The target is a phasin domain-containing protein from a Candidatus Pacearchaeota archaeon, and the sequence used here may represent just one domain of it.

Target sequence: MADEGTLATTAQVLLAIGQNASAAQILEANTNIWILMAESEMERAFGDNIGIVANYGSITAANKQWLATIAANRAAFHAINQNQNSWQLATSQSKLNVCNSIWTGFLSDLKNNKADIVADLGL

The starting design was a 73-residue minibinder: SELFKEAEKLALKGFDLINRFFRIAAKDAKRFTEEQVEAANRLIQLSFAVLDNPEAYIEEIKKVIEEVEKAVS

Folding the sequences together gives this model.
């Protein structure tokens, strides 16, 4: 199955999910679901008129790396939150805490600096 | 438990530095050397990996954090 994500590759999502994920969690059919969820959430955070996925080709490499980090973390949050059975409790809790902290930081950055961030993206 | 707490703290700091690094690079493409960009990219990998295997990665992530923190300061 092809990688359906735009903001992060399947490899980036798998790195974020980690090596202890179940075999089912690492199937591309599932990683596609989680990255598309993350992208939808990011699009809503930017605002529907910005189109970060549709305009991905216009975004610079540095901004793409920043967006990939956010998207991979959020996709991993969805994957781990859905099924933590493969992890030691301390590990999955730490991963979810980190993923959530990155997400709330991203939302805070947009709340405080949206126009600057959108301008930096060239959008 | 204490090792996992340290790994979590280091991963959070790693992602904070990654955010600062690439936001600066977005505004000024010539700000960082190739070596500094490589360190930032390694920090992304380490910030994820240290949560999965703290014993393997805590010492390396500390070193790379220092390198990237110096670059963005």
């Amino acid at each position: 199955m092809a990688d359906e994500g735009t903001l992060a590759t399947t490899a980036q999502v798998l790195l974020a999910i980690g090596q202890n994920a179940s075999a089912a969690q690492i199937l591309e059919a599932n990683t596609n679901i989680w990255i598309l969820m993350a992208e939808s959430e990011m699009e809503r955070a930017f605002g529907d008129n910005i189109g970060i996925v549709a305009n991905y080709g216009s975004i610079t490499a540095a901004n793409k790396q920043w967006l990939a980090t956010i998207a991979a973390n959020r996709a991993a949050f969805h994957a781990i939150n859905q099924n933590q059975n493969s992890w030691q409790l301390a590990t999955s809790q730490s991963k979810l805490n980190v993923c959530n902290s990155i997400w709330t930081g991203f939302l805070s950055d947009l709340k405080n600096n949206k126009a600057d961030i959108v301008a930096d993206l060239g959008l | 438990s204490e090792l996992f707490k340290e790994a979590e703290k280091l991963a959070l700091k790693g992602f904070d530095l990654i955010n600062r690094f690439f936001r600066i690079a977005a505004k000024d493409a010539k700000r960082f050397t190739e070596e500094q960009v490589e360190a930032a990219n390694r920090l992304i990998q380490l910030s994820f990996a240290v949560l999965d295997n703290p014993e393997a990665y805590i010492e390396e992530i500390k070193k790379v954090i220092e390198e990237v923190e110096k670059a963005v300061s």

The site on the target is mostly helical. It offers nonpolar side chains such as Trp66, Ile70, Val98 and Ile102, polar ones such as Asn63, Gln65, Thr69 and Ser94, and the charges of Lys95, Asp116 and Asp120. A loop through Gly18, Gln19 and Asn20 also contributes.

The binder met this surface with two helices. The first presented residues from Phe4 to Lys27, and the second presented Asn41, Ile44, Phe48, Leu51 and Asp52. All structures and outcomes here were computed, not measured, with each effect judged by comparing predicted interfaces. Each round made one change to the reference, meaning the best binder design up to that point.

## Round 1: Ala26Phe

Ala26Phe made the design far less likely to bind, by the model. On the binder's first helix, alanine had only grazed the target's Ala62 and Asn63. Phenylalanine pressed against both and reached Trp66 and Asp120, while the binder's Arg23 lost its packing against those same two residues. The ring probably competed with a useful neighbour for space. The starting design remained the reference.

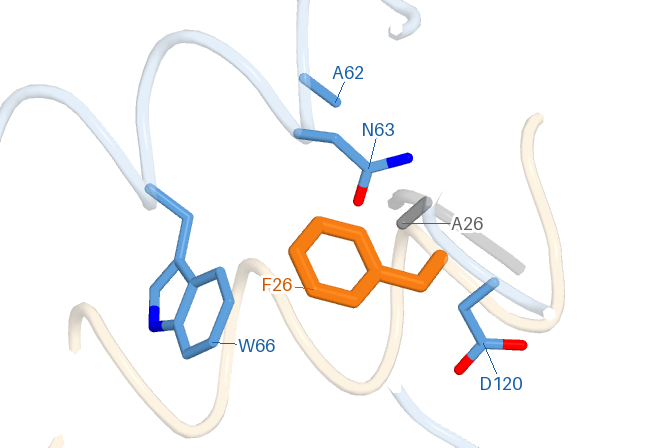
Ala26Phe is shown with the old side chain in gray, the new one in orange, and target residues Ala62, Asn63, Trp66 and Asp120 in blue. Each close-up shows one of several predicted models, with close polar atoms joined by dashes; the text goes by what most predictions agree on, which may be fewer bonds.

## Round 2: Phe4Leu

With Phe4Leu, the model judged binding more likely. Near the start of the first helix, phenylalanine had rested on the target's Ala90. Leucine kept that contact and added Ser94, suggesting that a branched side chain fitted these small residues better than a flat ring did. This design became the reference.

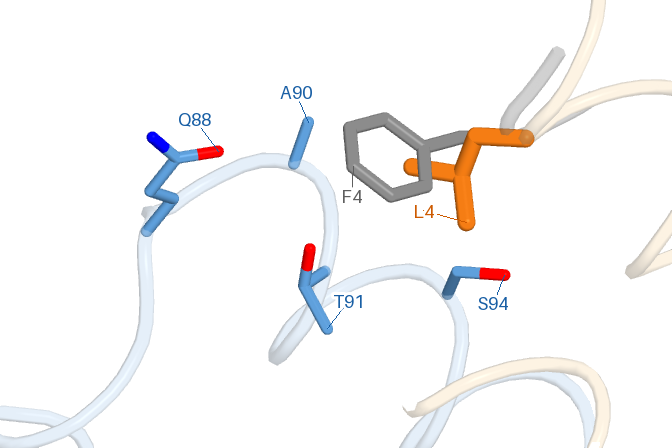
Phe4Leu is shown beside target residues Ala90, Thr91 and Ser94.

## Round 3: Phe15His

Phe15His lowered the predicted likelihood of binding. From the middle of the first helix, phenylalanine had spanned the target's Thr69, Val98 and Ile102, whereas histidine held only Ile102. Its smaller, more polar ring was probably a poorer cover for this largely nonpolar patch, and the binder kept Phe15.

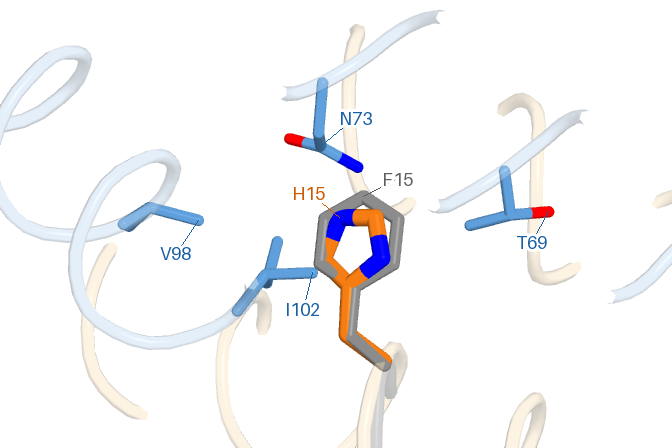
Phe15His appears with the target's Thr69, Val98 and Ile102.

## Round 4: Leu51Val

Leu51Val left the design about as likely to bind as the reference, by the model. Leucine, on the second helix, had lain against the target's Lys95 and Val98; the shorter valine met Ser94 and Lys95. Elsewhere, binder Asp52 gained a hydrogen bond to target Asn20, and binder Arg23 lost a salt bridge to target Asp116. These exchanges may have balanced out, and Leu51 stayed.

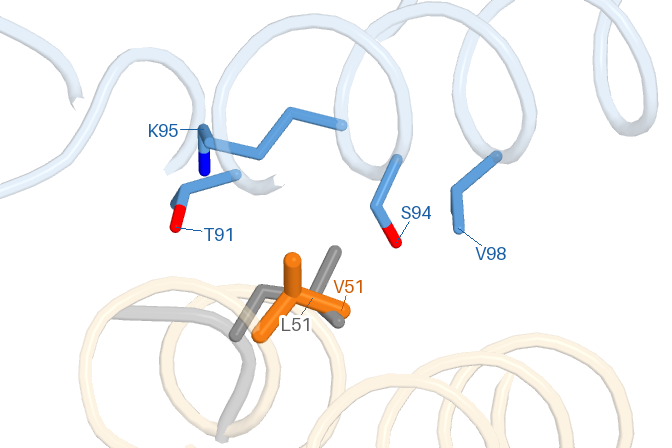
Target residues Ser94, Lys95 and Val98 are drawn around Leu51Val.

## Round 5: Glu8Tyr

The model found binding neither more nor less likely after Glu8Tyr. On the first helix, glutamate had hydrogen-bonded to the target's Ser94. Tyrosine gave up that bond and lay across Ser94, Asn97 and Val98, while binder Leu4 lost its contact with target Ser94. Broader packing apparently only compensated for what was lost, so the change was dropped.

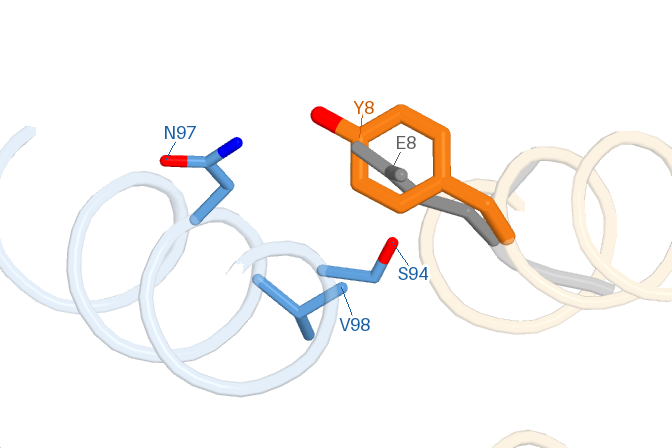
Glu8Tyr is seen with target residues Ser94, Asn97 and Val98.

## Round 6: Ala26Glu

Ala26Glu produced a design less likely to bind, according to the model. Where alanine had made only glancing contact, glutamate hydrogen-bonded to the target's Thr60 and Asn63. However, the binder's Arg23 and Lys27 both lost salt bridges to target Asp116. A longer, acidic side chain may have disturbed these neighbours at a cost the new bonds could not repay. Alanine was retained.

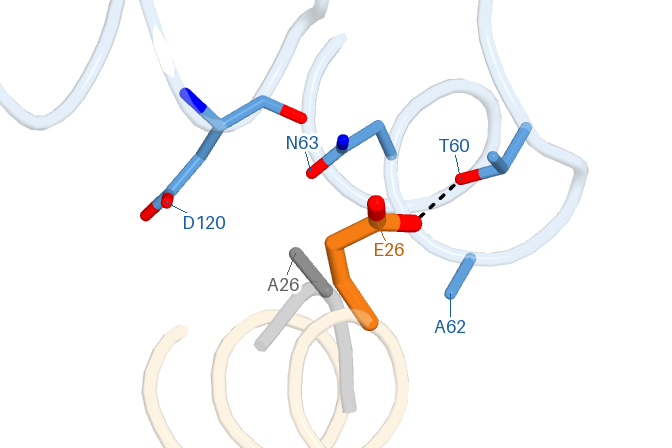
Ala26Glu is pictured among the target's Thr60, Ala62, Asn63 and Asp120.

## Round 7: Ile18Val

After Ile18Val, the modelled likelihood of binding was essentially unchanged. Both side chains only brushed the target's Thr69 from the first helix, so trimming one carbon probably removed little from the interface. The reference kept isoleucine.

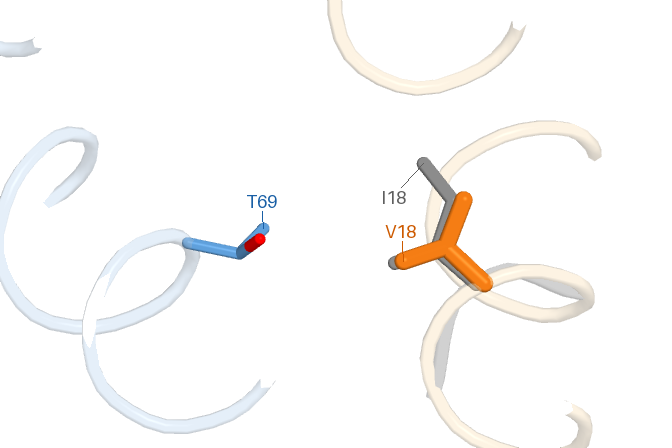
Ile18Val is shown next to target Thr69.

## Round 8: Asn19Ser

Asn19Ser made no clear difference to how likely the design was to bind in the model. Asparagine, on the first helix, had hydrogen-bonded to the target's Trp66, and serine did the same. One small polar residue seemed able to stand in for another, and the change was not carried forward.

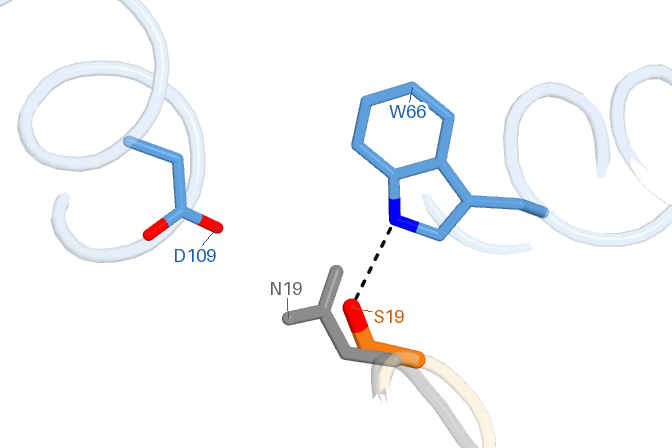
Asn19Ser appears alongside target residues Trp66 and Asp109.

## Round 9: Phe48Arg

With Phe48Arg, predicted binding was about as likely as before. The ring on the second helix had contacted the target's Leu15, Ala16 and Asn73. Arginine stayed against Ala16 and hydrogen-bonded to its backbone and to Asn73, but brought a positive charge near target Lys95. The new bonds may have offset that repulsion and the packing lost here and at binder Phe22, Ile44 and Gln45. Phe48 stayed.

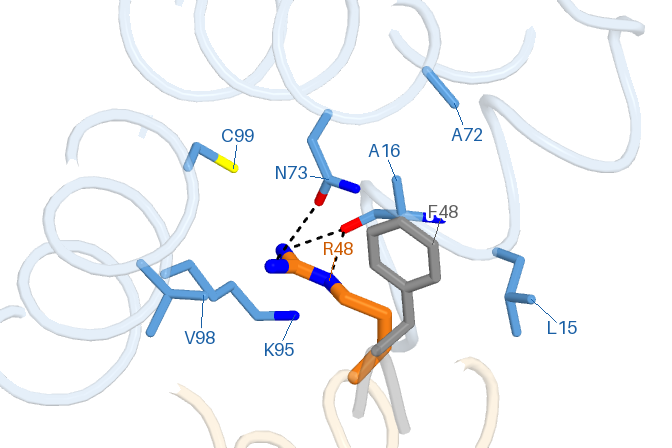
Phe48Arg is drawn with the target's Leu15, Ala16, Asn73 and Lys95.

## Round 10: Phe48Leu

The model rated Phe48Leu about as likely to bind as the reference. Leucine preserved the nonpolar contacts with the target's Leu15 and Ala16 but no longer reached Asn73. An aromatic ring therefore seemed dispensable here, although removing it brought no advantage and the reference stood.

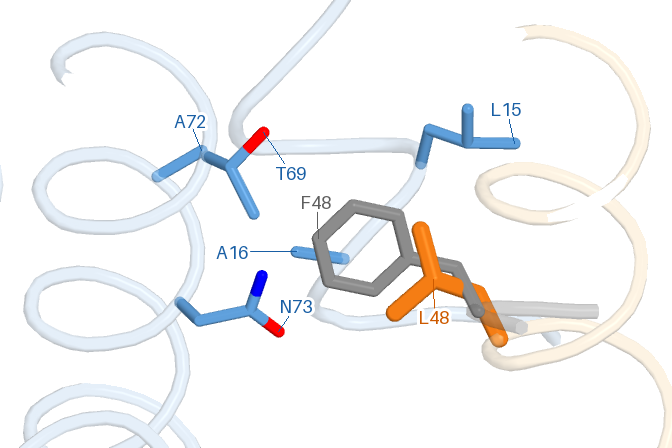
Target residues Leu15, Ala16 and Asn73 accompany Phe48Leu.

## Round 11: Leu51Tyr

Leu51Tyr left the computed chance of binding roughly level. Tyrosine kept leucine's contacts with the target's Lys95 and Val98 and added hydrogen bonding to the side chain and backbone of Ser94. Such bonds replace ones that polar groups would otherwise make with water, which may explain the lack of gain. The change was set aside.

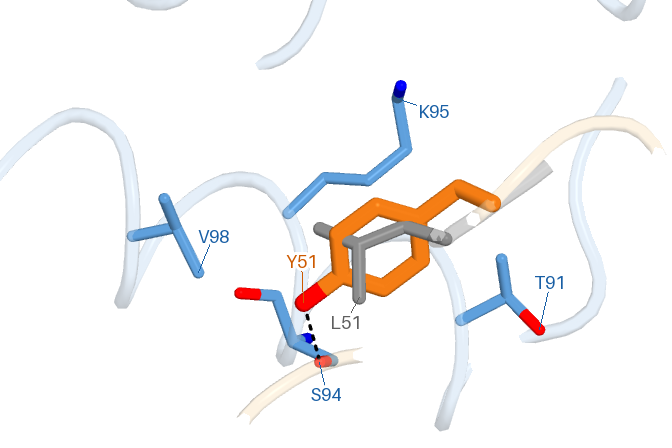
Leu51Tyr is shown with target residues Ser94, Lys95 and Val98.

## Round 12: Asp52Glu

Binding was no more or less likely with Asp52Glu, by the model. On the second helix, aspartate had touched the target's Gly18 and formed a salt bridge with Lys95. Glutamate kept both and added hydrogen bonds to target Gln19, Asn20 and Trp87. The contacts alone did not explain why this richer network failed to help, and Asp52 remained.

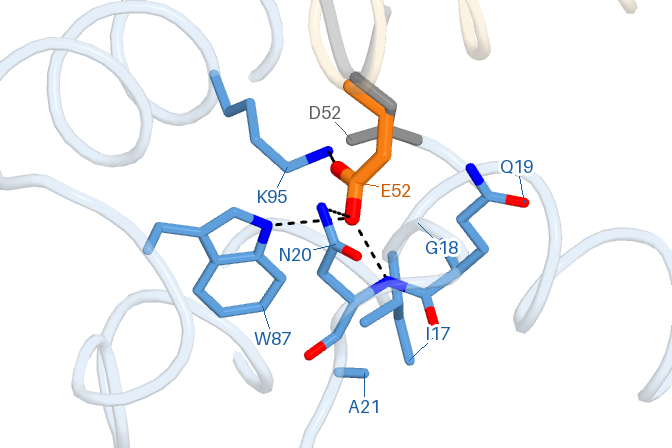
Asp52Glu is seen amid the target's Gly18, Gln19, Asn20, Trp87 and Lys95.

## Round 13: Asn19Leu

Asn19Leu made the design more likely to bind, by the model. The hydrogen bond to the target's Trp66 gave way to packing against Trp66, Thr69 and Ile70. Since serine had preserved that bond without benefit, the likely lesson was that this largely nonpolar surface gained more from hydrophobic cover than from a polar partner. The design, now carrying Leu4 and Leu19, became the reference.

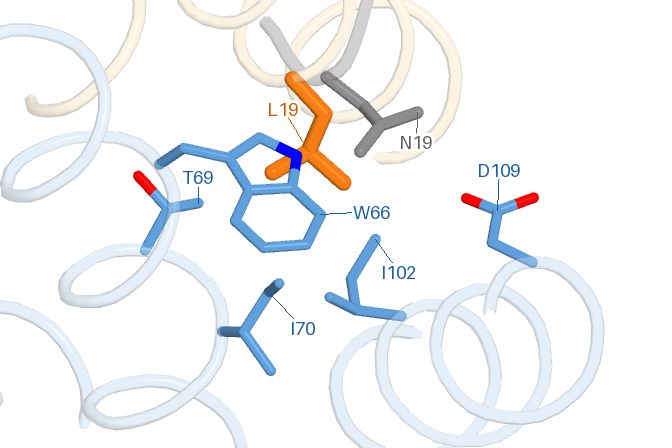
Asn19Leu is pictured with target residues Trp66, Thr69, Ile70 and Ile102.

## Round 14: Lys27Glu

Lys27Glu hardly moved the predicted likelihood of binding. Lysine, on the first helix, had formed a salt bridge with the target's Asp120, and glutamate put a like charge beside it instead. The contacts would have suggested a penalty; perhaps surrounding water screened the charges enough to blunt it. The reference kept lysine.

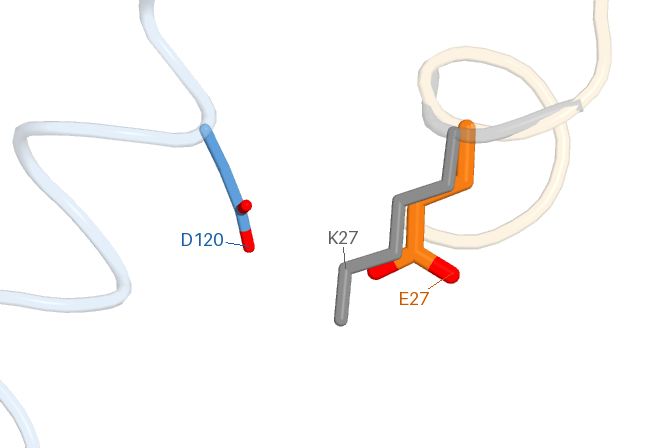
Lys27Glu appears beside target Asp120.

## Round 15: Phe48Val

By the model, the Phe48Val design was about as likely to bind as the reference. Of the ring's target partners Leu15, Ala16 and Asn73, valine retained only Ala16. The binder's Gln45 picked up target Leu15, and its Phe15 picked up target Asn73, so neighbours may have made up the loss. Valine was not adopted.

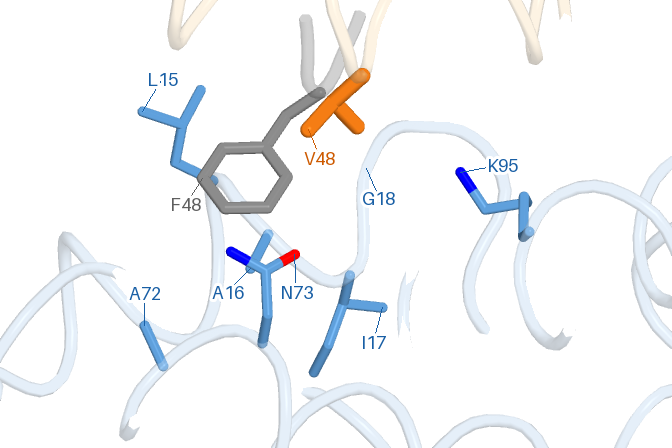
Phe48Val is drawn near the target's Leu15, Ala16 and Asn73.

## Round 16: Ala26Tyr

The model judged binding less likely with Ala26Tyr. Alanine had only skimmed the target's Thr60, Ala62 and Asn63. Tyrosine leaned on Thr60, Asn63 and Asp120 and hydrogen-bonded to the Asp120 backbone, while binder Lys27 lost its packing against that aspartate. As with phenylalanine and glutamate, added bulk seemed to win contacts at a neighbour's expense. Ala26 stayed.

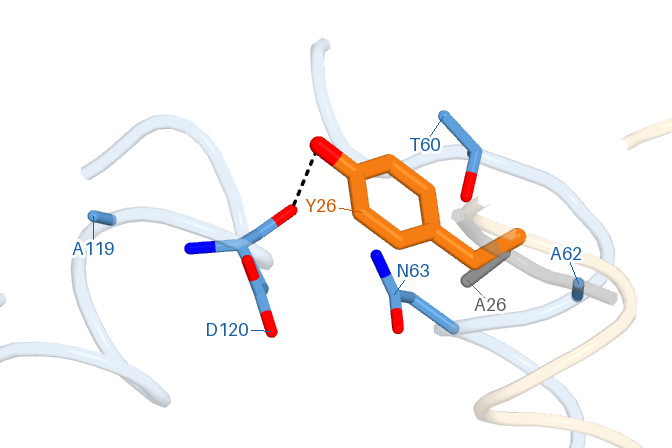
Ala26Tyr is shown among target residues Thr60, Ala62, Asn63 and Asp120.

## Round 17: Phe15Asn

Phe15Asn left the design less likely to bind in the model. Asparagine hydrogen-bonded to the target's Ser101 and the backbone of Val98 and still touched Ile102, but the ring's packing against Thr69 and Val98 was gone. Binder Leu19 also lost target Thr69 and Ile70. As with histidine, a smaller polar group appeared unable to replace the hydrophobic ring, and the change was discarded.

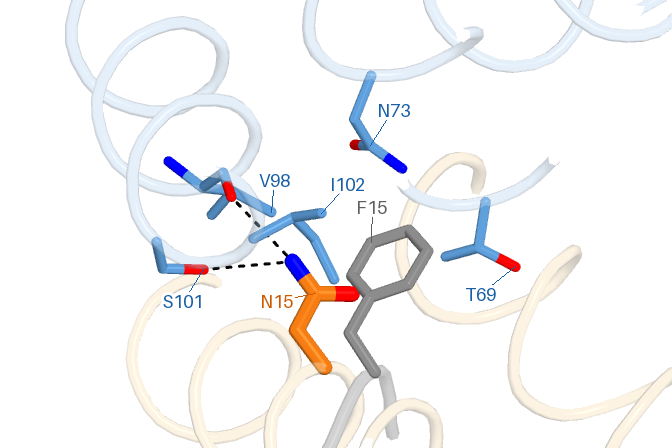
Phe15Asn is seen with the target's Thr69, Val98, Ser101 and Ile102.

## The final design and what the target favors

The best design was Phe4Leu+Asn19Leu, which the model rated far more likely to bind than the start, with a confidently predicted interface.

Final sequence: SELLKEAEKLALKGFDLILRFFRIAAKDAKRFTEEQVEAANRLIQLSFAVLDNPEAYIEEIKKVIEEVEKAVS

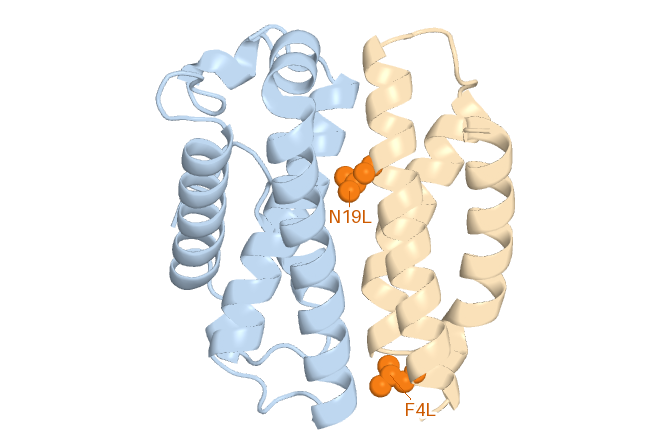
The final complex is shown with the target in pale blue, the binder in pale orange, and the side chains of Phe4Leu+Asn19Leu as orange spheres.

The predictions favor a hydrophobic stripe along the binder's first helix. Position 15 suits a large nonpolar side chain such as phenylalanine, covering the target's Thr69, Val98 and Ile102. One turn along, binder position 19 prefers leucine to a small polar residue, against target Trp66, Thr69 and Ile70. Binder position 4 prefers leucine to phenylalanine beside target Ala90 and Ser94. The binder's Phe22 and Arg23 continue the interface over target Trp66, with the arginine reaching Asp120, although neither was itself varied.

Binder positions 8, 18, 27, 48, 51 and 52 tolerated the replacements tried without improving, even when hydrogen bonds were added. What the predictions disfavor is a smaller polar residue at binder position 15, or a bulky or acidic one at position 26, where alanine seems to leave room for the binder's Arg23 and Lys27 to meet the target's aspartates.